# Minibinder variants against an archaeal 5-formyltetrahydrofolate cyclo-ligase

The target is 5-formyltetrahydrofolate cyclo-ligase from Archaea.

Target sequence: MAIPNPQEQKEKIREETLEKRDSLKKEQVREYSEQIKKRLFVVDAFSKSRIVLFYASFGNEVRTHEMIAESLLSKKILLPKMVQQEIVPSLILTMENLILNDRGILEPIEALPVRLSNIDAVIVPGITFDTQGHRLGFGKGYYDKFLKKVPRAVKIGLAFDFQVVDGIPPEPHDVGMDAVVTESRVINKKKK

Starting binder sequence: MEALRRLFPEANDKIIGDLWYIAQQYGFLDENGEVPEAKLRADAEEFKEIYKKIYGKDPPPMDL

Modelled complex:
């Protein structure tokens, strides 16, 4: 029996985690997302950030639109707009600056970019995270590419606790999370 | 989307998309991914409160 290579391991982890997430009822997503919001809002790295890039939640992802709406009261908020297959963080002033695209995801009506070095924190989506800060996305690498452009920004993953696994095979150039927030805990990569 | 246009006849396409997003995120869609008109009418106050929490104002009027 051959030992699975890292890509096969990652695909198995994605598949299993997505199956669990997709089985959640909307009431569970609502309740867990509310707990995640409360925990996120007391994380120092987030609460002290002035310029934050969020993702707009889709399906059974951790819901972000309440977090975004509340954060707009005190922070400058960016959401991703895809321009020529690149993530362009774009400023919004109210939730009305977002529009539903043909994939069912809210995105900024206009691309209002900022200097990337001014972004204090990025709230990062993912399928799976581990306790060392590794992350698995959908495999297209858009966030991996983007996160390399904001090396000083704090990277905070949001996940339901079952999406946190013991180990994800690392890649040499992956950008890790500084923290992962779940409905039950805050996992700091923390280090040295 | 068609049920939301009947329920909110004054809403433009942008607002209809916003209403649909709330319906999807807060569990107002049925198992086919559609808005059940009778159920949304029954839960109208909850749905409108969620919209107001997010957008800071009431949605356009619902048509009975």
């Amino acid at each position: 029996m051959a030992i699975p290579n890292p890509q096969e391991q990652k695909e198995k982890i994605r598949e299993e985690t997505l199956e669990k997430r997709d089985s959640l009822k909307k009431e569970q997503v609502r309740e867990y997302s509310e707990q995640i919001k409360k925990r996120l809002f007391v994380v120092d790295a987030f609460s002290k950030s002035r310029i934050v890039l969020f993702y707009a939640s889709f399906g059974n992802e951790v819901r972000t639109h309440e977090m975004i709406a509340e954060s707009l009261l005190s922070k400058k908020i960016l959401l991703p707009k895809m321009v020529q297959q690149e993530i362009v963080p774009s400023l919004i002033l109210t939730m009305e600056n977002l529009i539903l695209n043909d994939r069912g995801i809210l995105e900024p009506i206009e691309a209002l970019p900022v200097r990337l070095s001014n972004i204090d924190a990025v709230i990062v989506p993912g399928i799976t995270f581990d306790t060392q800060g590794h992350r698995l996305g959908f495999g297209k690498g858009y966030y991996d590419k983007f996160l390399k452009k904001v090396p000083r920004a704090v990277k905070i993953g949001l996940a339901f606790d079952f999406q946190v696994v013991d180990g994800i095979p690392p890649e040499p150039h992956d950008v890790g999370m500084d923290a992962v927030v779940t409905e039950s805990r805050v996992i700091n990569k923390k280090k040295k | 989307m068609e049920a939301l246009r009947r329920l909110f006849p004054e809403a433009n396409d942008k607002i209809i998309g916003d209403l649909w997003y709330i319906a999807q995120q807060y569990g107002f869609l049925d198992e086919n991914g559609e808005v059940p008109e009778a159920k949304l009418r029954a839960d109208a106050e909850e749905f409108k409160e969620i919209y107001k929490k997010i957008y800071g104002k009431d949605p356009p009027p619902m048509d009975l």

All structures and outcomes here are computed predictions, and none has been tested by experiment.

## Gly27Leu

Replacing the binder's Gly27 with leucine decreases predicted affinity. The glycine sits in a loop and only grazes target Lys26, and the variant cannot be placed on the target with confidence. The loop may need a backbone shape that glycine adopts more easily than leucine.

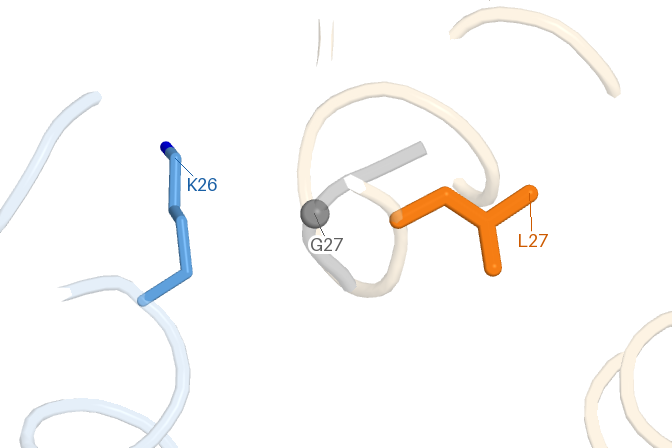
Gly27Leu beside target Lys26, with the old residue in gray, the new one in orange and the target in blue. These views use one predicted model apiece and draw its polar contacts as dashes; the text goes by what most predictions agree on, which may be fewer bonds.

## Gln25Lys

Predicted affinity decreases when Gln25, in the binder's second helix, becomes lysine. The glutamine hydrogen-bonds to target Ser57 and the Gly59 backbone, and meets target Arg63 through packing and its own backbone. The variant has no reliable pose. Lysine cannot both donate and accept hydrogen bonds as an amide does, and its charge may be unwelcome near Arg63.

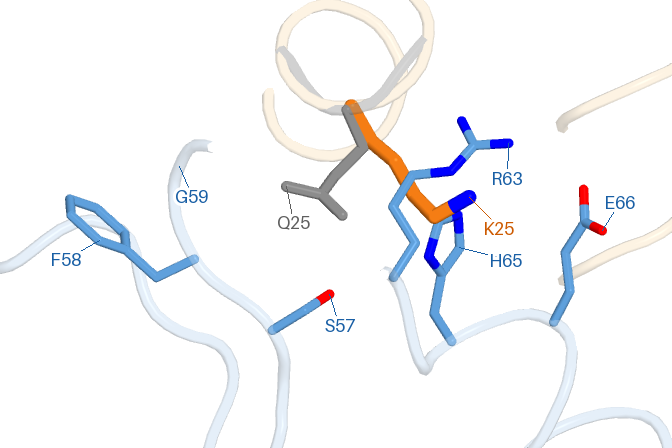
Gln25Lys overlaid on the earlier pose, with target Ser57, Gly59 and Arg63.

## Tyr21Asp

Aspartate in place of Tyr21, also in helix 2, lowers predicted affinity. The tyrosine hydrogen-bonds to target Ser57 and lies against His65, Leu100 and Leu106. The variant's placement is uncertain, but a short, charged side chain is probably costly to bury on this largely nonpolar patch.

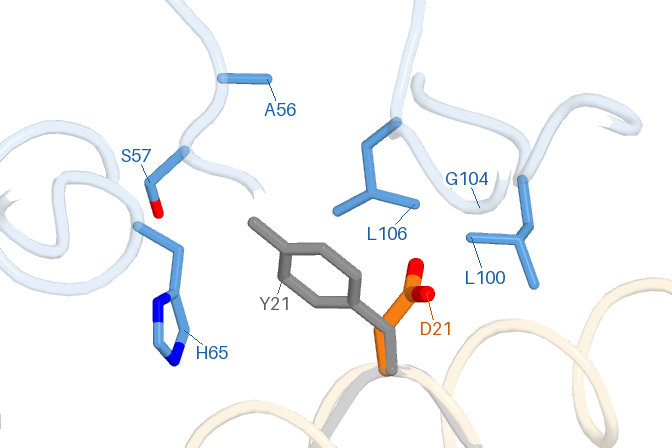
Tyr21Asp overlaid on the earlier pose, among target Ser57, His65, Leu100 and Leu106.

## Tyr26Phe

With Tyr26Phe, at the end of helix 2, predicted affinity decreases. The tyrosine rests against target Arg63 and Glu66 and hydrogen-bonds to Glu66, while its backbone bonds to target Arg30. Phenylalanine lacks only the hydroxyl yet gives no dependable pose, which suggests that the bond to Glu66 matters.

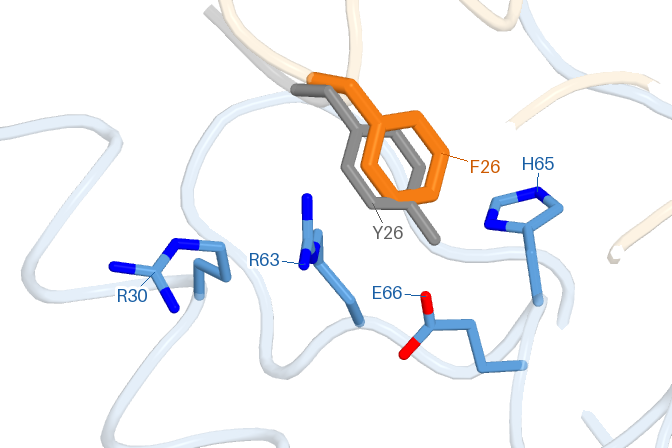
Tyr26Phe with target Arg30, Arg63 and Glu66.

## Lys14Arg

The Lys14Arg substitution in helix 2 decreases predicted affinity. The lysine hydrogen-bonds to the target backbone at Glu96 and Leu98 and leans on Ile99. Arginine keeps the charge, but the modelled complex becomes uncertain, perhaps because its broad, flat tip fits this stretch of backbone less well.

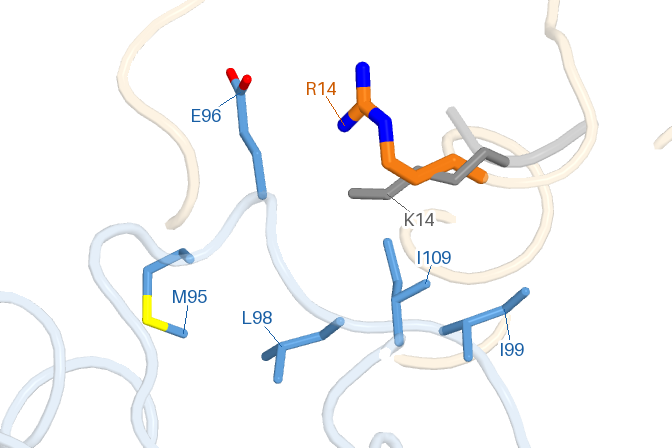
Lys14Arg near target Glu96, Leu98 and Ile99.

## Glu46Tyr

Changing Glu46 in the binder's third helix to tyrosine reduces predicted affinity. The glutamate forms a salt bridge with target Arg30, which a neutral ring cannot do. That loss is a plausible cause, though the variant yields no trustworthy pose to confirm it.

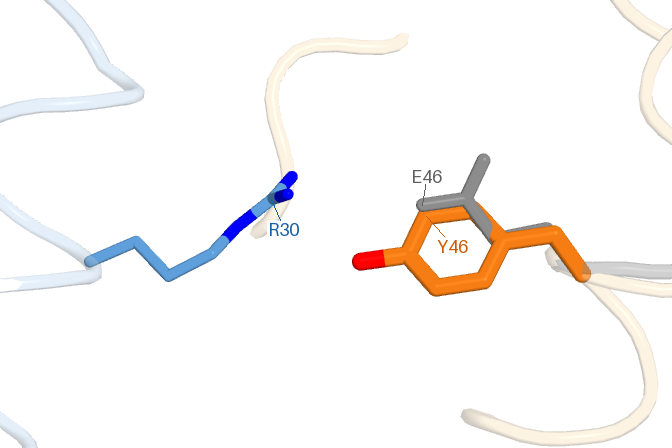
Glu46Tyr overlaid on the earlier pose, beside target Arg30.

## Tyr55Val

Predicted affinity falls with valine in place of Tyr55, in helix 3. The tyrosine lies against target Met95 and Glu96, whereas the variant has no clear placement. Valine is probably too short to cover that surface, and its branched shape is less suited to a helix.

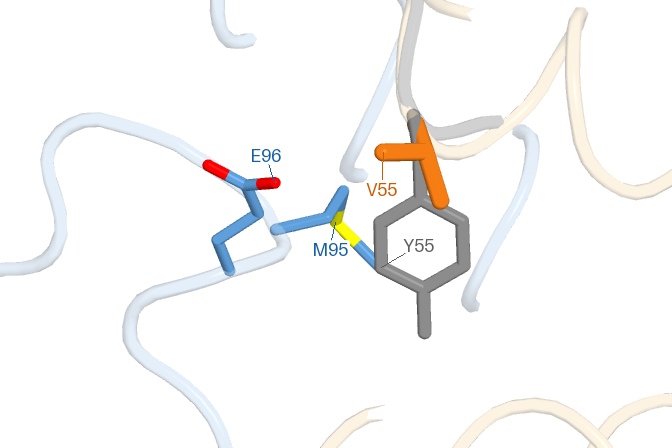
Tyr55Val overlaid on the earlier pose, with target Met95 and Glu96.

## Gly17Met

Gly17Met brings a decrease in predicted affinity. This helix 2 glycine just brushes target Leu100, and with methionine the binder's position is unresolved. Having no side chain here may be what lets the helix approach the target closely.

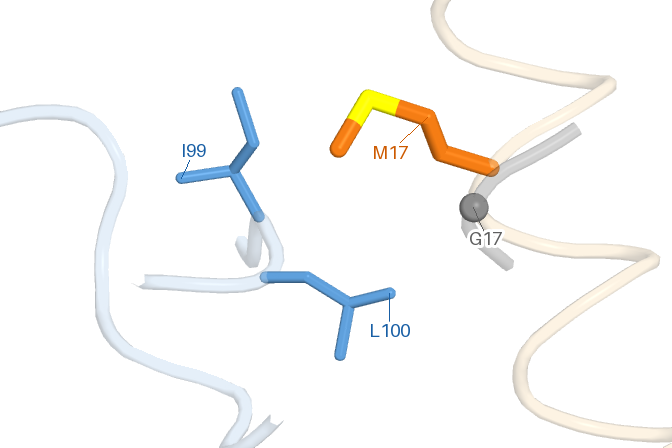
Gly17Met next to target Ile99 and Leu100.

## Gln24Asp

When Gln24 in helix 2 becomes aspartate, predicted affinity decreases, so the starting sequence remains the best design so far. The glutamine makes only glancing contact with target Lys26, Gly59 and Gly104, and the variant cannot be placed reliably. These light contacts do not explain the result.

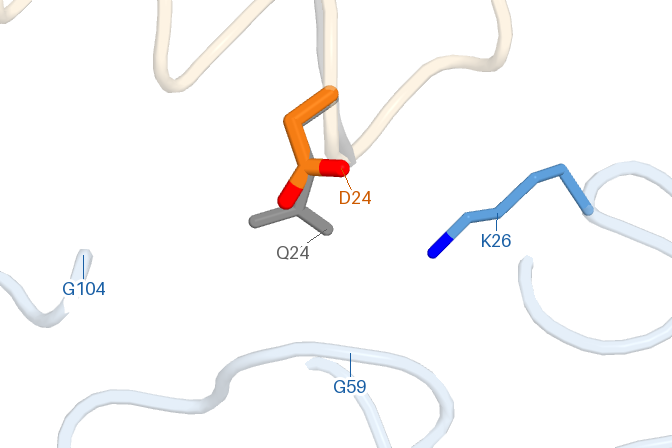
Gln24Asp with target Lys26, Gly59 and Gly104.

## Tyr21Met

Methionine in place of Tyr21 increases predicted affinity and is carried forward. It keeps the packing against target His65 and Leu106 but gives up contact with Leu100 and hydrogen bonding to Ser57. The binder's Ile54 also loses contact with target His65 and Glu66. Losses alone do not explain a gain. A flexible, nonpolar chain may settle into this patch more easily than tyrosine does, without the burial cost of aspartate.

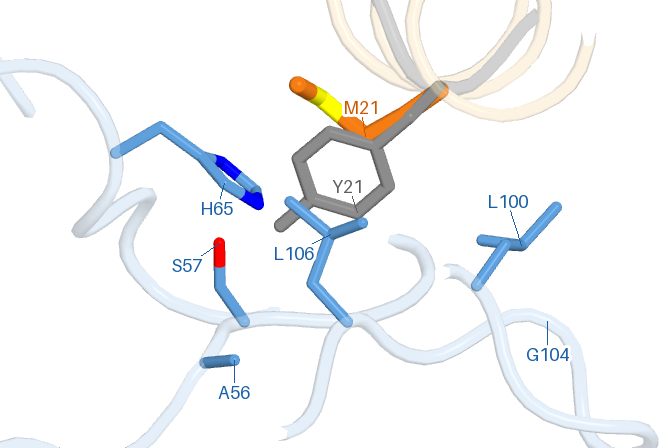
Tyr21Met among target Ser57, His65, Leu100 and Leu106.

## Met21Phe

Exchanging the new Met21 for phenylalanine decreases predicted affinity sharply. Methionine's fit against target His65 and Leu106 gives way to an uncertain pose, so being nonpolar is evidently not enough. A rigid ring may sit awkwardly here, with tyrosine partly compensating through its bonding to target Ser57.

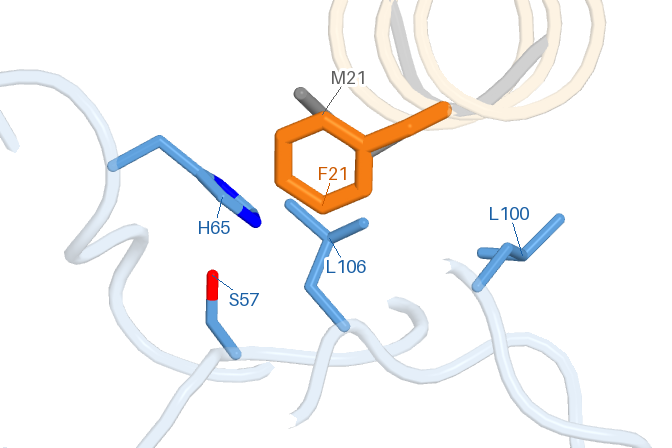
Met21Phe overlaid on the earlier pose, with target Ser57, His65 and Leu106.

## Tyr55Phe

Predicted affinity increases with Tyr55Phe, which joins Met21 in the best design so far. The ring stays against target Met95 and leaves Glu96. Elsewhere, the binder's Lys14 and Lys57 now pack against target Glu96, and its Ile54 regains target His65. Together with the valine result, this suggests that the site suits a large nonpolar ring and has no need of the hydroxyl.

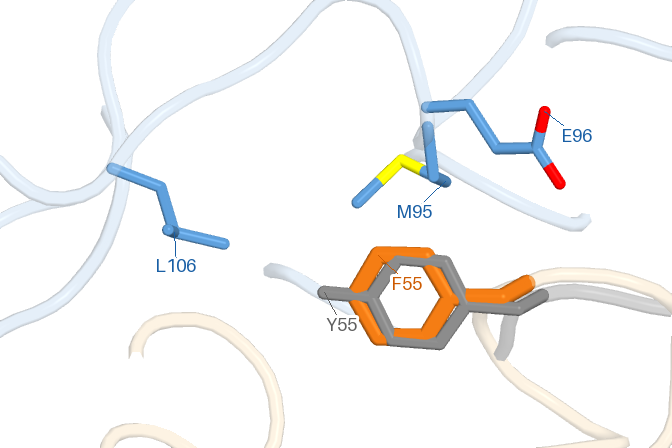
Tyr55Phe beside target Met95, Glu96 and Leu106.

## Trp20Tyr

A large decrease in predicted affinity follows Trp20Tyr in helix 2. The tryptophan rests on target Leu100, and the variant has no dependable pose. The smaller, more polar tyrosine probably covers that leucine less well.

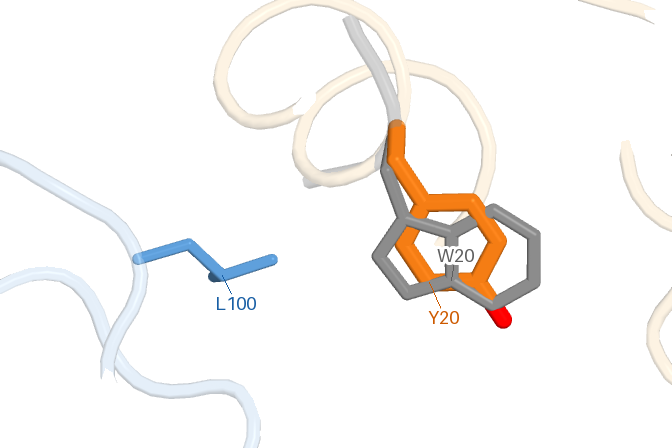
Trp20Tyr next to target Leu100.

## Gln25Phe

Putting phenylalanine at position 25 greatly decreases predicted affinity. In the best design so far, Gln25 hydrogen-bonds to target Ser57 and the Gly59 backbone, bonds through its own backbone to Arg63, and lies against Phe58 and His65. The variant's placement is unclear. Since lysine also fares worse, the site likely depends on a neutral side chain that can hydrogen-bond.

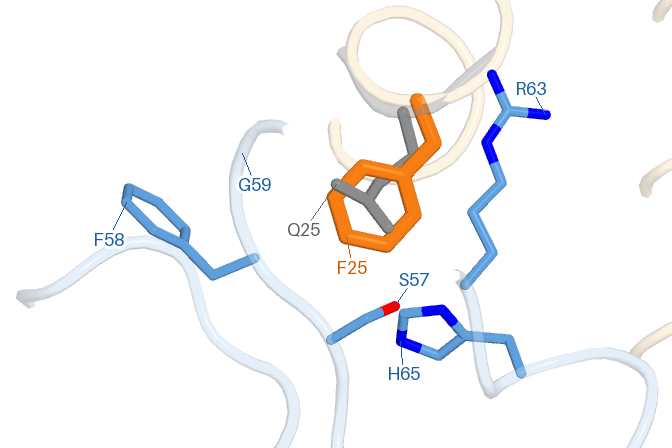
Gln25Phe overlaid on the earlier pose, with target Ser57, Phe58, Gly59, Arg63 and His65.

## Pro36Asp

Pro36Asp, in a binder loop, increases predicted affinity and is kept. Neither residue makes steady contact with the target, and the only change at the interface is that the binder's Lys57 stops packing against target Glu96. The contacts do not account for the gain, which might come from the binder's own fold or charge.

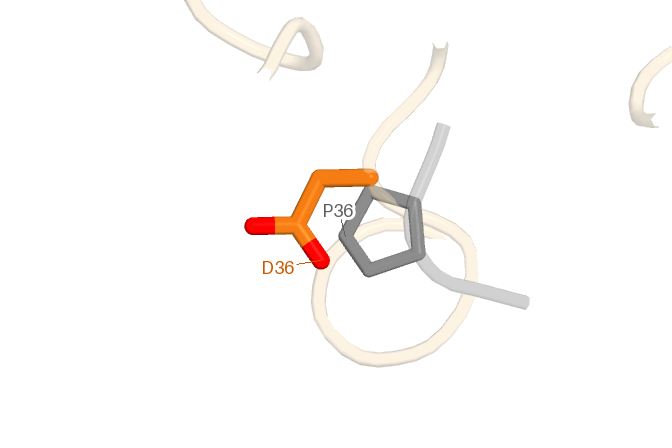
Pro36Asp, with no target residue near enough to be drawn.

## Trp20Met

Predicted affinity drops steeply when Trp20 becomes methionine. Where tryptophan covers target Leu100, the variant gives no reliable arrangement. With tyrosine also much worse, the breadth of the indole ring seems to matter more than aromatic or nonpolar character alone.

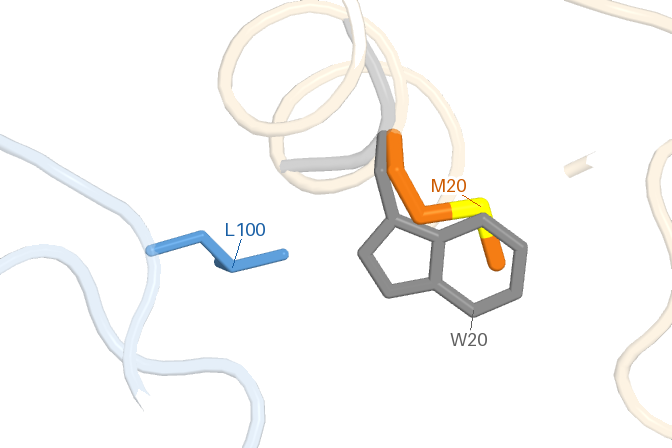
Trp20Met overlaid on the earlier pose, beside target Leu100.

## Ile54Arg

Arginine in place of Ile54, in helix 3, decreases predicted affinity by a wide margin. In the best design so far, the isoleucine nestles among target His65, Glu66 and Met95. The variant cannot be positioned with confidence. Although Glu66 offers an opposite charge, a long, charged side chain probably cannot replace this compact packing.

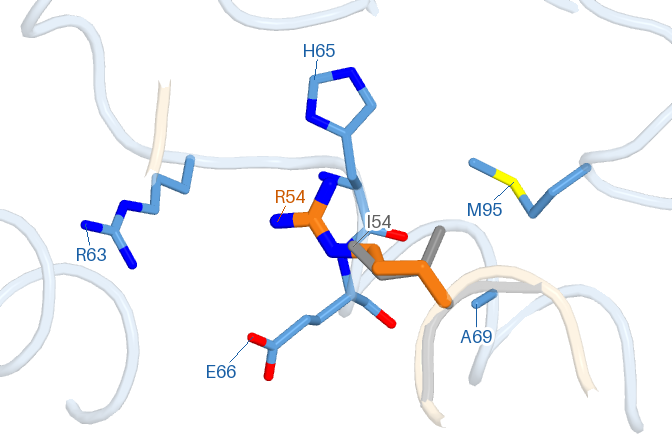
Ile54Arg overlaid on the earlier pose, among target His65, Glu66 and Met95.

## Asp18Trp

With Asp18Trp in helix 2, predicted affinity increases, and the substitution is retained. The aspartate hardly reaches target Leu98 and Leu106, whereas tryptophan lies against Glu96 and hydrogen-bonds to the Leu98 backbone. The binder's Lys14 gives up those same interactions. The gain may come from the indole supplying both surface and a hydrogen-bond donor, and from removing a negative charge near target Glu96.

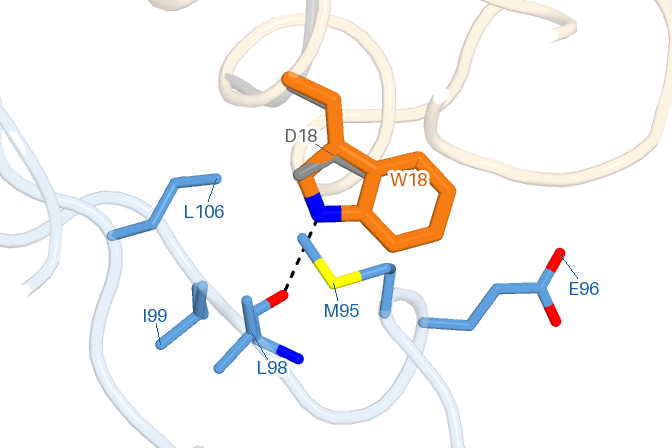
Asp18Trp with target Glu96, Leu98 and Leu106.

## The final design

The best design overall carries Asp18Trp, Tyr21Met, Pro36Asp and Tyr55Phe. Its predicted affinity is far higher than that of the starting design, and its interface is modelled with confidence.

Final binder sequence: MEALRRLFPEANDKIIGWLWMIAQQYGFLDENGEVDEAKLRADAEEFKEIYKKIFGKDPPPMDL

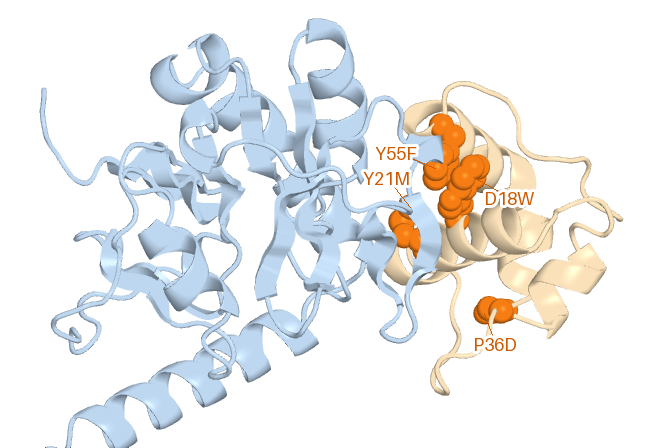
The whole final complex, with the target in pale blue, the binder in pale orange and the side chains that differ from the start as orange spheres.

## What this target wants from a binder

The predictions favor an interface carried by the binder's second and third helices. Its nonpolar part has a broad Trp20 on target Leu100, a flexible Met21 on target His65 and Leu106, a compact Ile54 among target His65, Glu66 and Met95, and the Phe55 ring on target Met95.

Around these, the predictions favor well-matched polar groups. The binder's Gln25 bonds to target Ser57 and, like Gln24, to the target's Gly59 backbone, with both glutamines resting on target Phe58. Binder Tyr26 lies on target Arg63 and bonds to Glu66. Binder Lys14 and Trp18 bond to the target backbone at Glu96 and Leu98, respectively. Binder Lys53 and Lys57 form salt bridges with target Glu66 and Glu96, though no variant tests them. Aspartate at binder position 36 and glutamate at 46 are preferred over the alternatives compared, although neither is part of the final interface.

On the binder, the predictions disfavor bulk at Gly17 or Gly27, smaller side chains at 20, valine at 55, and the charged replacements tried at 21, 24, 25 and 54. They also disfavor arginine at 14 and phenylalanine at 21, 25 or 26. Even a conservative change depends on its site: removing a tyrosine hydroxyl raises predicted affinity at 55, where the residue only packs, and lowers it at 26, where it also hydrogen-bonds to the target.